How can a small protein grip a surface where greasy and charged side chains lie side by side? This site on a Leptospira acetyltransferase of the GNAT family mixes hydrophobic strand residues and aromatic loops with acids and bases, which are costly to cover without polar partners. The structures and outcomes described here all come from computation, and none has been checked in the laboratory.

Target: MGPGKKNDLPQGWRIVQPEDLQTLIQMEKTVFGKSSWSNYSIQSHIESHPAWIKEEVGYVFYMDLNDFSELLRIGILPGKRKKGEAKNILHTLCDLFPKVILEVSNSNYSAISLYSKLGFLESGRRKSYYGPGEDAILMEKVR

Starting minibinder, 64 residues: MDAFEVLKEKAKKRNFYLERIVSDSGTTWYYLKHKDPRIPPKRYNASPSPEKALAAIEKEIAAN

Each trial mutates the parent, the best binder so far, and is ranked against it. Mutations carry forward only when a variant becomes the new parent.

What does Y31->R/P41->W do? Binder Y31, on strand 2, hydrogen-bonds to target E103, and loop residue P41 rests on target L72.

Result: The variant ranks far lower, with no reliable placement on the target. Either a lost ring at 31 or added bulk at 41 could be responsible.

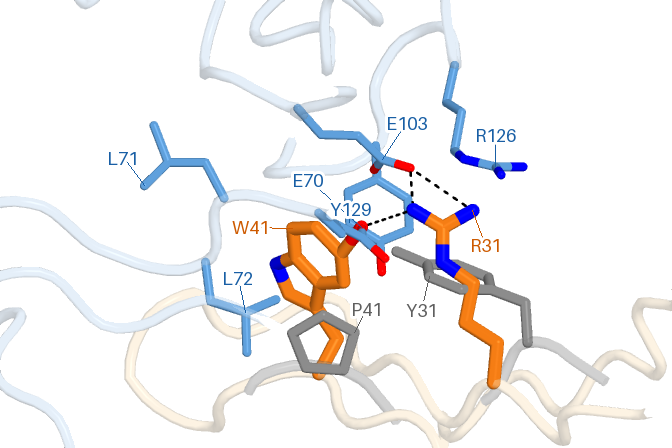
Y31->R/P41->W near target L72 and E103, with old side chains gray, new ones orange and target residues blue. In every panel, a dashed line is a polar contact in that particular model; only those that persist from model to model count as bonds in the text.

How does K33->A/K35->E fare? Binder K33, on strand 2, lies against target Y129, which loop residue K35 only grazes.

Result: It ranks far lower, and its position is uncertain. Alanine may be too short to reach target Y129, though the pair also makes the binder more negative.

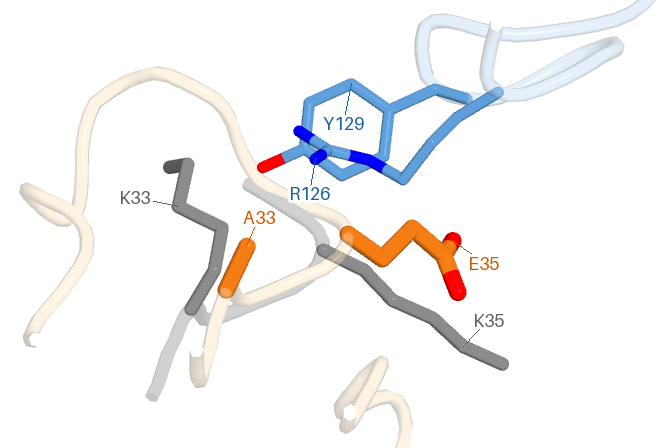
K33->A/K35->E beside target R126 and Y129.

What follows from Y17->I? This strand 1 tyrosine leans on target R126 and hydrogen-bonds to it.

Result: The design ranks higher and becomes the parent. I17 gives up the hydrogen bond but touches both target R126 and Y129, suggesting that a compact hydrophobic side chain fits this spot better.

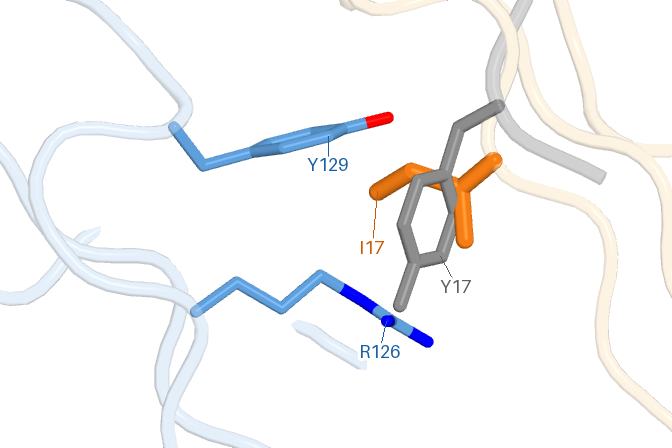
Y17->I beside target R126 and Y129.

What about E19->T/W29->N? Binder E19, on strand 1, forms a salt bridge with target R126, while W29, on strand 2, covers target L65 and F68.

Result: This pair ranks far lower, and no convincing complex emerges. Small polar residues probably replace neither the charge pairing nor the broad ring, but their effects cannot be separated.

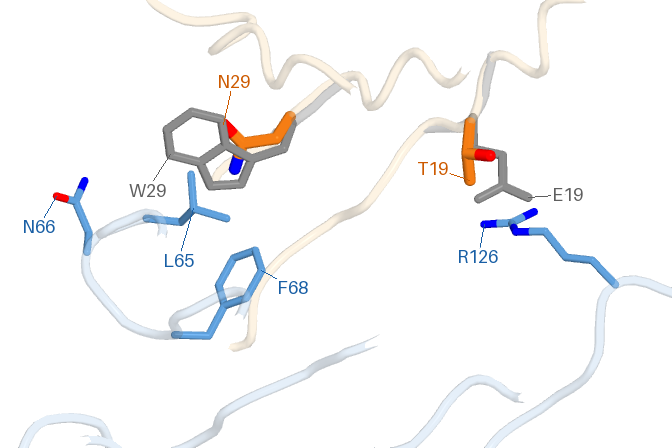
E19->T/W29->N overlaid on the parent's pose, near target L65, F68 and R126.

Where does S25->T/K33->R land? Loop residue S25 hydrogen-bonds to target D67 through both backbone and side chain, and binder K33 contacts target Y129.

Result: It ranks lower. T25 keeps a side-chain bond to target D67, but the backbone bonds from binder positions 24 and 25 disappear. R33 still touches target Y129 while bringing its positive charge close to target R126. Loop disturbance and repulsion are both plausible costs.

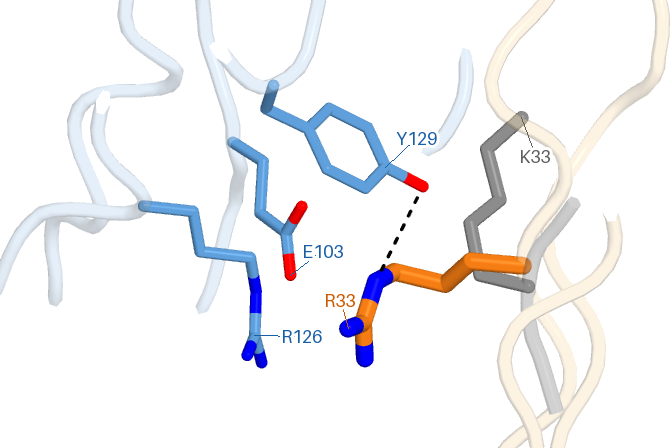
K33->R among target E103, R126 and Y129.

What happens with Y31->Q, which replaces the strand 2 tyrosine bonded to target E103?

Result: Glutamine ranks lower. It loses that hydrogen bond and merely brushes target E70 and R126. The rigid ring probably holds a hydroxyl where the shorter, flexible amide cannot reach.

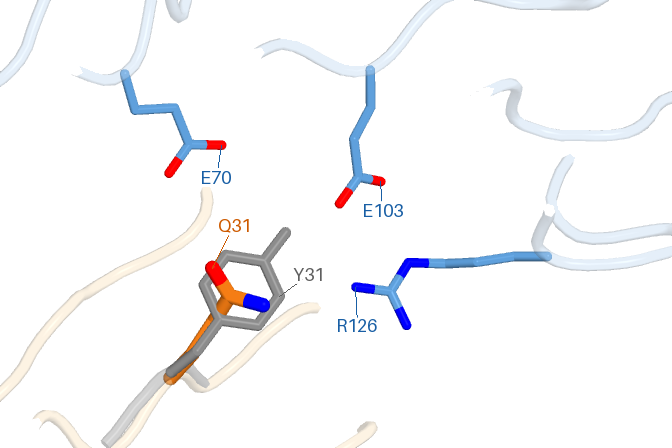
Y31->Q near target E70, E103 and R126.

How does W29->Y/K33->Y compare? On strand 2, W29 sits against target L65 and F68, and K33 against target Y129.

Result: The double tyrosine ranks far lower. With no dependable model of the complex, contacts cannot show which mutation matters.

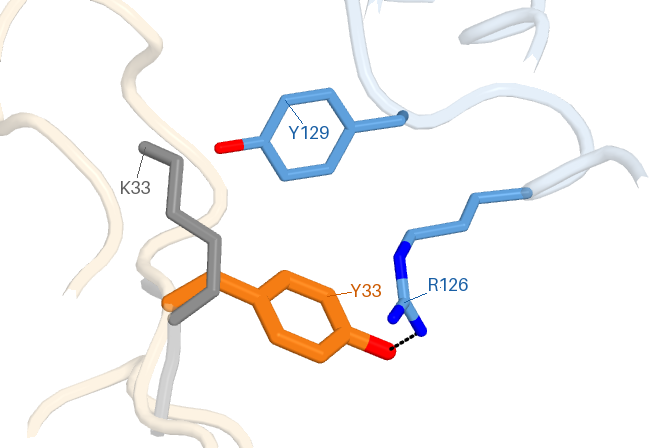
K33->Y beside target R126 and Y129.

What comes of K35->R/R43->L? Loop residue K35 now rests on target Y129. Binder R43, on strand 3, lies across target M63 and L65 and forms a salt bridge with target E70.

Result: The variant ranks lower despite some new contacts, including a hydrogen bond from R35 to the backbone of target Y129. L43 retains only target L65, and binder S23 and S25 lose bonds to target D67. These losses seem to outweigh the gains.

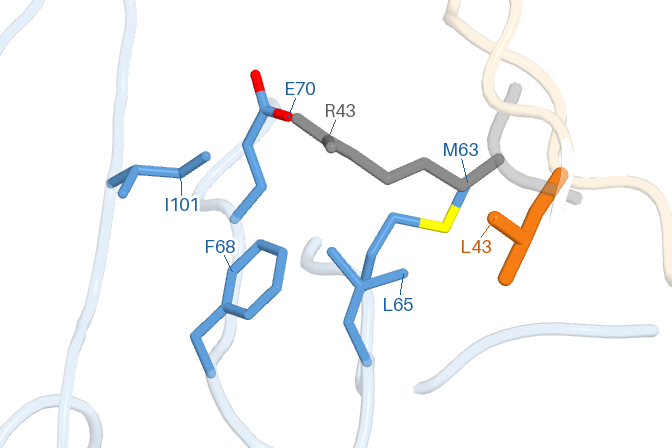
R43->L facing target M63, L65 and E70.

What is the effect of I17->A/H34->Q? Binder I17 touches target R126 and Y129, and H34, on strand 2, bonds to the latter through its backbone.

Result: Together they rank lower. Q34 preserves the backbone bond, whereas A17 no longer reaches target Y129. Reduced packing at 17 is a likely cause, though it is not tested alone.

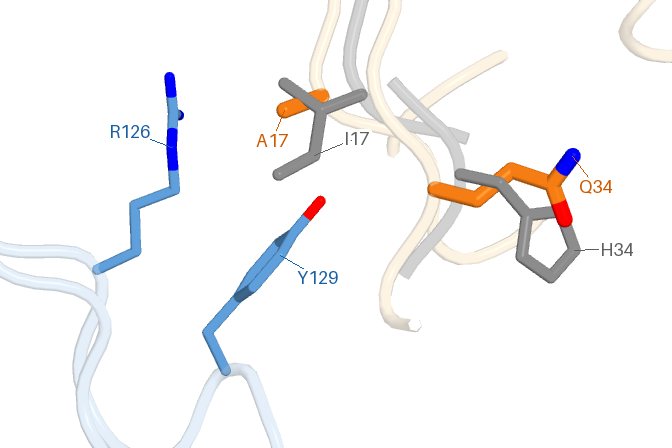
I17->A/H34->Q beside target R126 and Y129.

How does the binder respond to P40->W? This loop proline nestles against target W37 and S41.

Result: Tryptophan ranks far lower and leaves the docking unresolved. Its large ring may not fit, or the loop may depend on proline's stiffness.

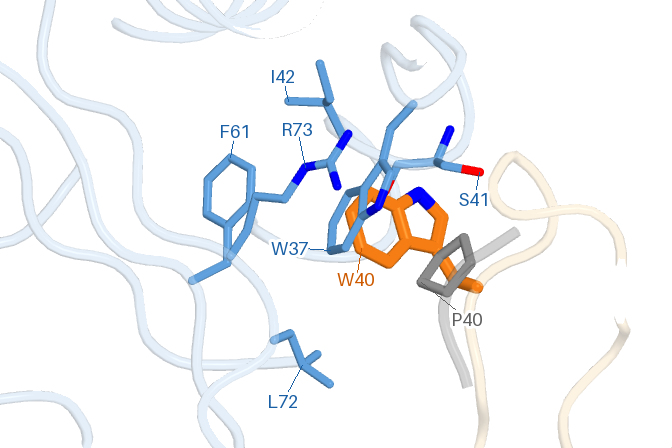
P40->W overlaid on the parent's pose, near target W37, S41 and L72.

What does V22->T/W29->Y bring? V22, on strand 1, makes no lasting contact with the target, while W29 covers target L65 and F68.

Result: The design ranks far lower, without a trustworthy placement. The smaller ring may cover too little in this parent, or threonine may unsettle the binder's own fold.

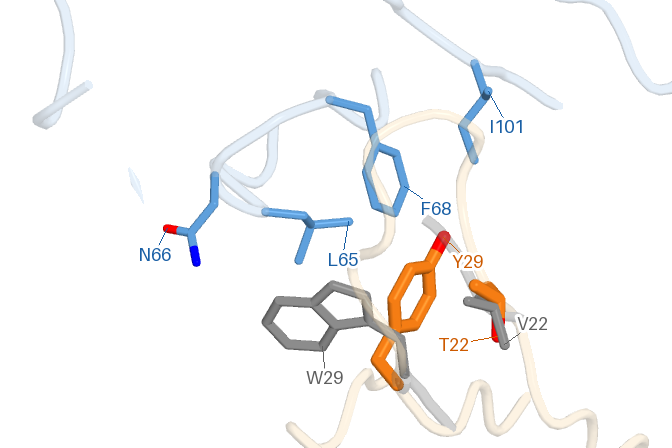
V22->T/W29->Y overlaid on the parent's pose, near target L65 and F68.

What about R43->E? The strand 3 arginine contacts target M63 and L65 and pairs with target E70.

Result: The charge reversal ranks lower. E43 touches only target L65, and the salt bridge is gone. An acid is probably a poor neighbour for target E70 and offers the hydrophobic residues less surface.

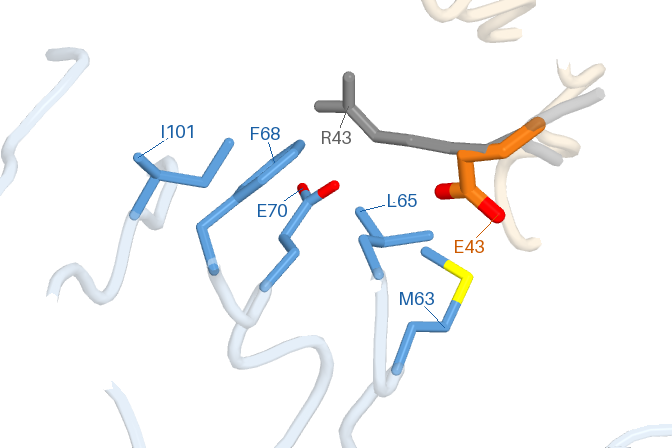
R43->E facing target M63, L65 and E70.

How does W29->Y/R43->Y fare? Binder W29 lies on target L65 and F68, and binder R43 spans target M63, L65 and E70.

Result: This combination ranks far higher and becomes the parent. Y29 keeps the tryptophan's partners. Y43 lies against target M63, L65, F68 and E70 and hydrogen-bonds to that glutamate, which binder Y31 now touches too. A ring with a polar tip appears to suit this mixed patch. Since Y29 also occurs in variants that rank far lower, its effect may depend on its companions, and neither mutation earns sole credit.

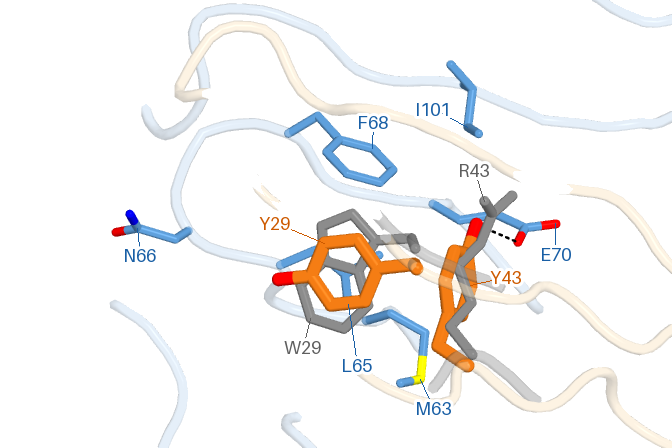
W29->Y/R43->Y against target M63, L65, F68 and E70.

Where does K33->E/Y43->F land? In this parent, K33 touches target Y129 and forms a salt bridge with target E103, while Y43 covers the hydrophobic patch and bonds to target E70.

Result: It ranks far lower, with no credible arrangement of the two proteins. Glutamate would likely repel target E103, and phenylalanine lacks the hydroxyl for target E70. Either could contribute.

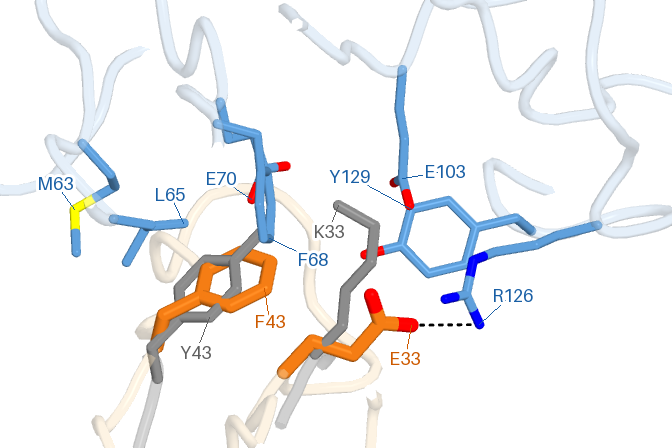
K33->E/Y43->F near target L65, E70, E103 and Y129.

What happens with S25->R/Y43->E? Loop residue S25 bonds to target D67, and binder Y43 meets target M63, L65, F68 and E70.

Result: The variant ranks far lower and cannot be placed with confidence. Trading the ring for an acid probably hurts, in line with R43->E, and arginine may also disrupt the loop.

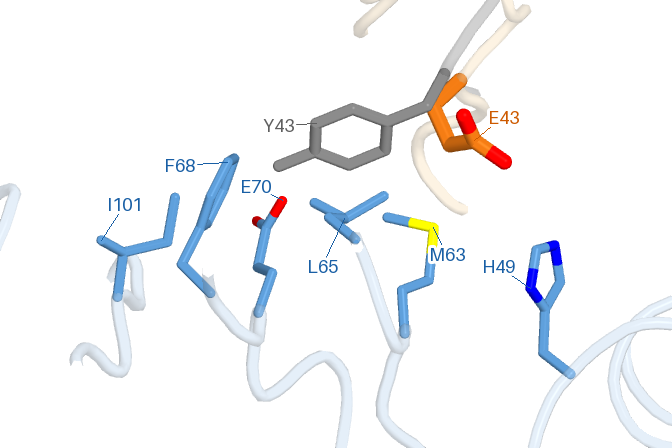
Y43->E facing target M63, L65, F68 and E70.

What follows from I17->E/Y29->M? Binder I17 rests on target R126 and Y129, and binder Y29 on target L65 and F68.

Result: The pair ranks far lower. E17 hardly meets target R126 despite their opposite charges, M29 keeps only target F68, and binder Y43 loses its packing against target E70. Thinner contact in both regions is the likely explanation.

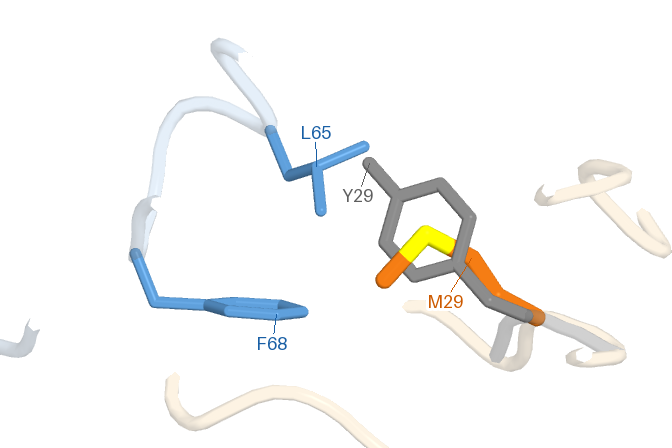
Y29->M beside target L65 and F68.

How does P37->V/Y43->W compare? Loop residue P37 touches target Y130, while Y43 covers target M63, L65 and F68 and bonds to target E70.

Result: The variant ranks higher, and both mutations are kept. V37 still touches target Y130. W43 retains the tyrosine's contacts, including a hydrogen bond to target E70, and also reaches target I101. The indole plausibly offers more surface while still donating a bond, although valine may share the credit.

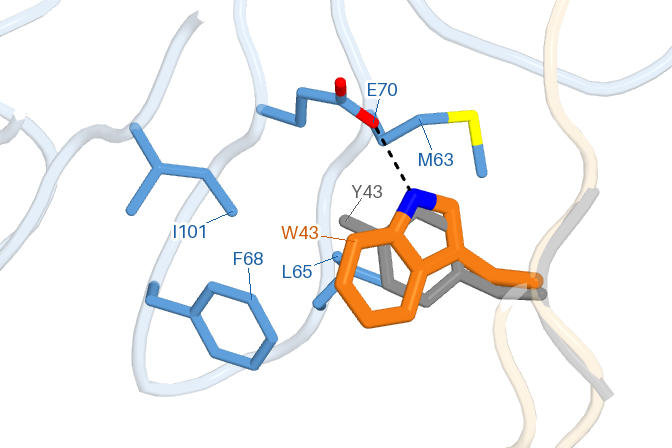
Y43->W against target M63, L65, F68, E70 and I101.

That variant is the best overall. It carries Y17->I/W29->Y/P37->V/R43->W and ranks far higher than the start, with a confidently predicted interface.

Final sequence: MDAFEVLKEKAKKRNFILERIVSDSGTTYYYLKHKDVRIPPKWYNASPSPEKALAAIEKEIAAN

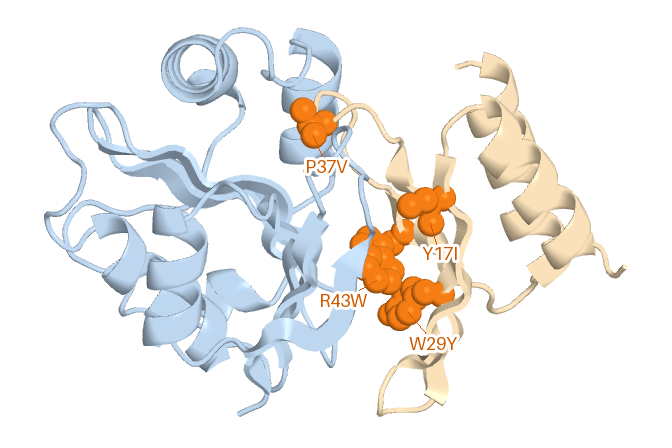
The whole final complex, with the target pale blue, the binder pale orange and side chains that differ from the start as orange spheres.

What, then, does this target want? The predictions favor aromatic side chains that also donate hydrogen bonds. Tryptophan or tyrosine at binder position 43 covers target M63, L65 and F68 while satisfying target E70. Alongside W43, binder Y29 covers target L65 and F68 and bonds to the leucine's backbone, and binder Y31 bonds to target E70 and E103.

Elsewhere, the favored designs place isoleucine at 17 against target R126 and Y129, pair binder E19 with target R126, and pair binder K33 with target E103. They keep the small polar residues at 23 to 25 around target D67, and the prolines at 40 and 41 against target W37 and L72.

Single mutations argue against glutamine at 31, tryptophan at 40 and an acid at 43. With less certainty, because the changes come in pairs, the predictions also discourage replacing binder K33 or S25, putting alanine or an acid at 17, and leaving position 43 without a hydrogen-bond donor.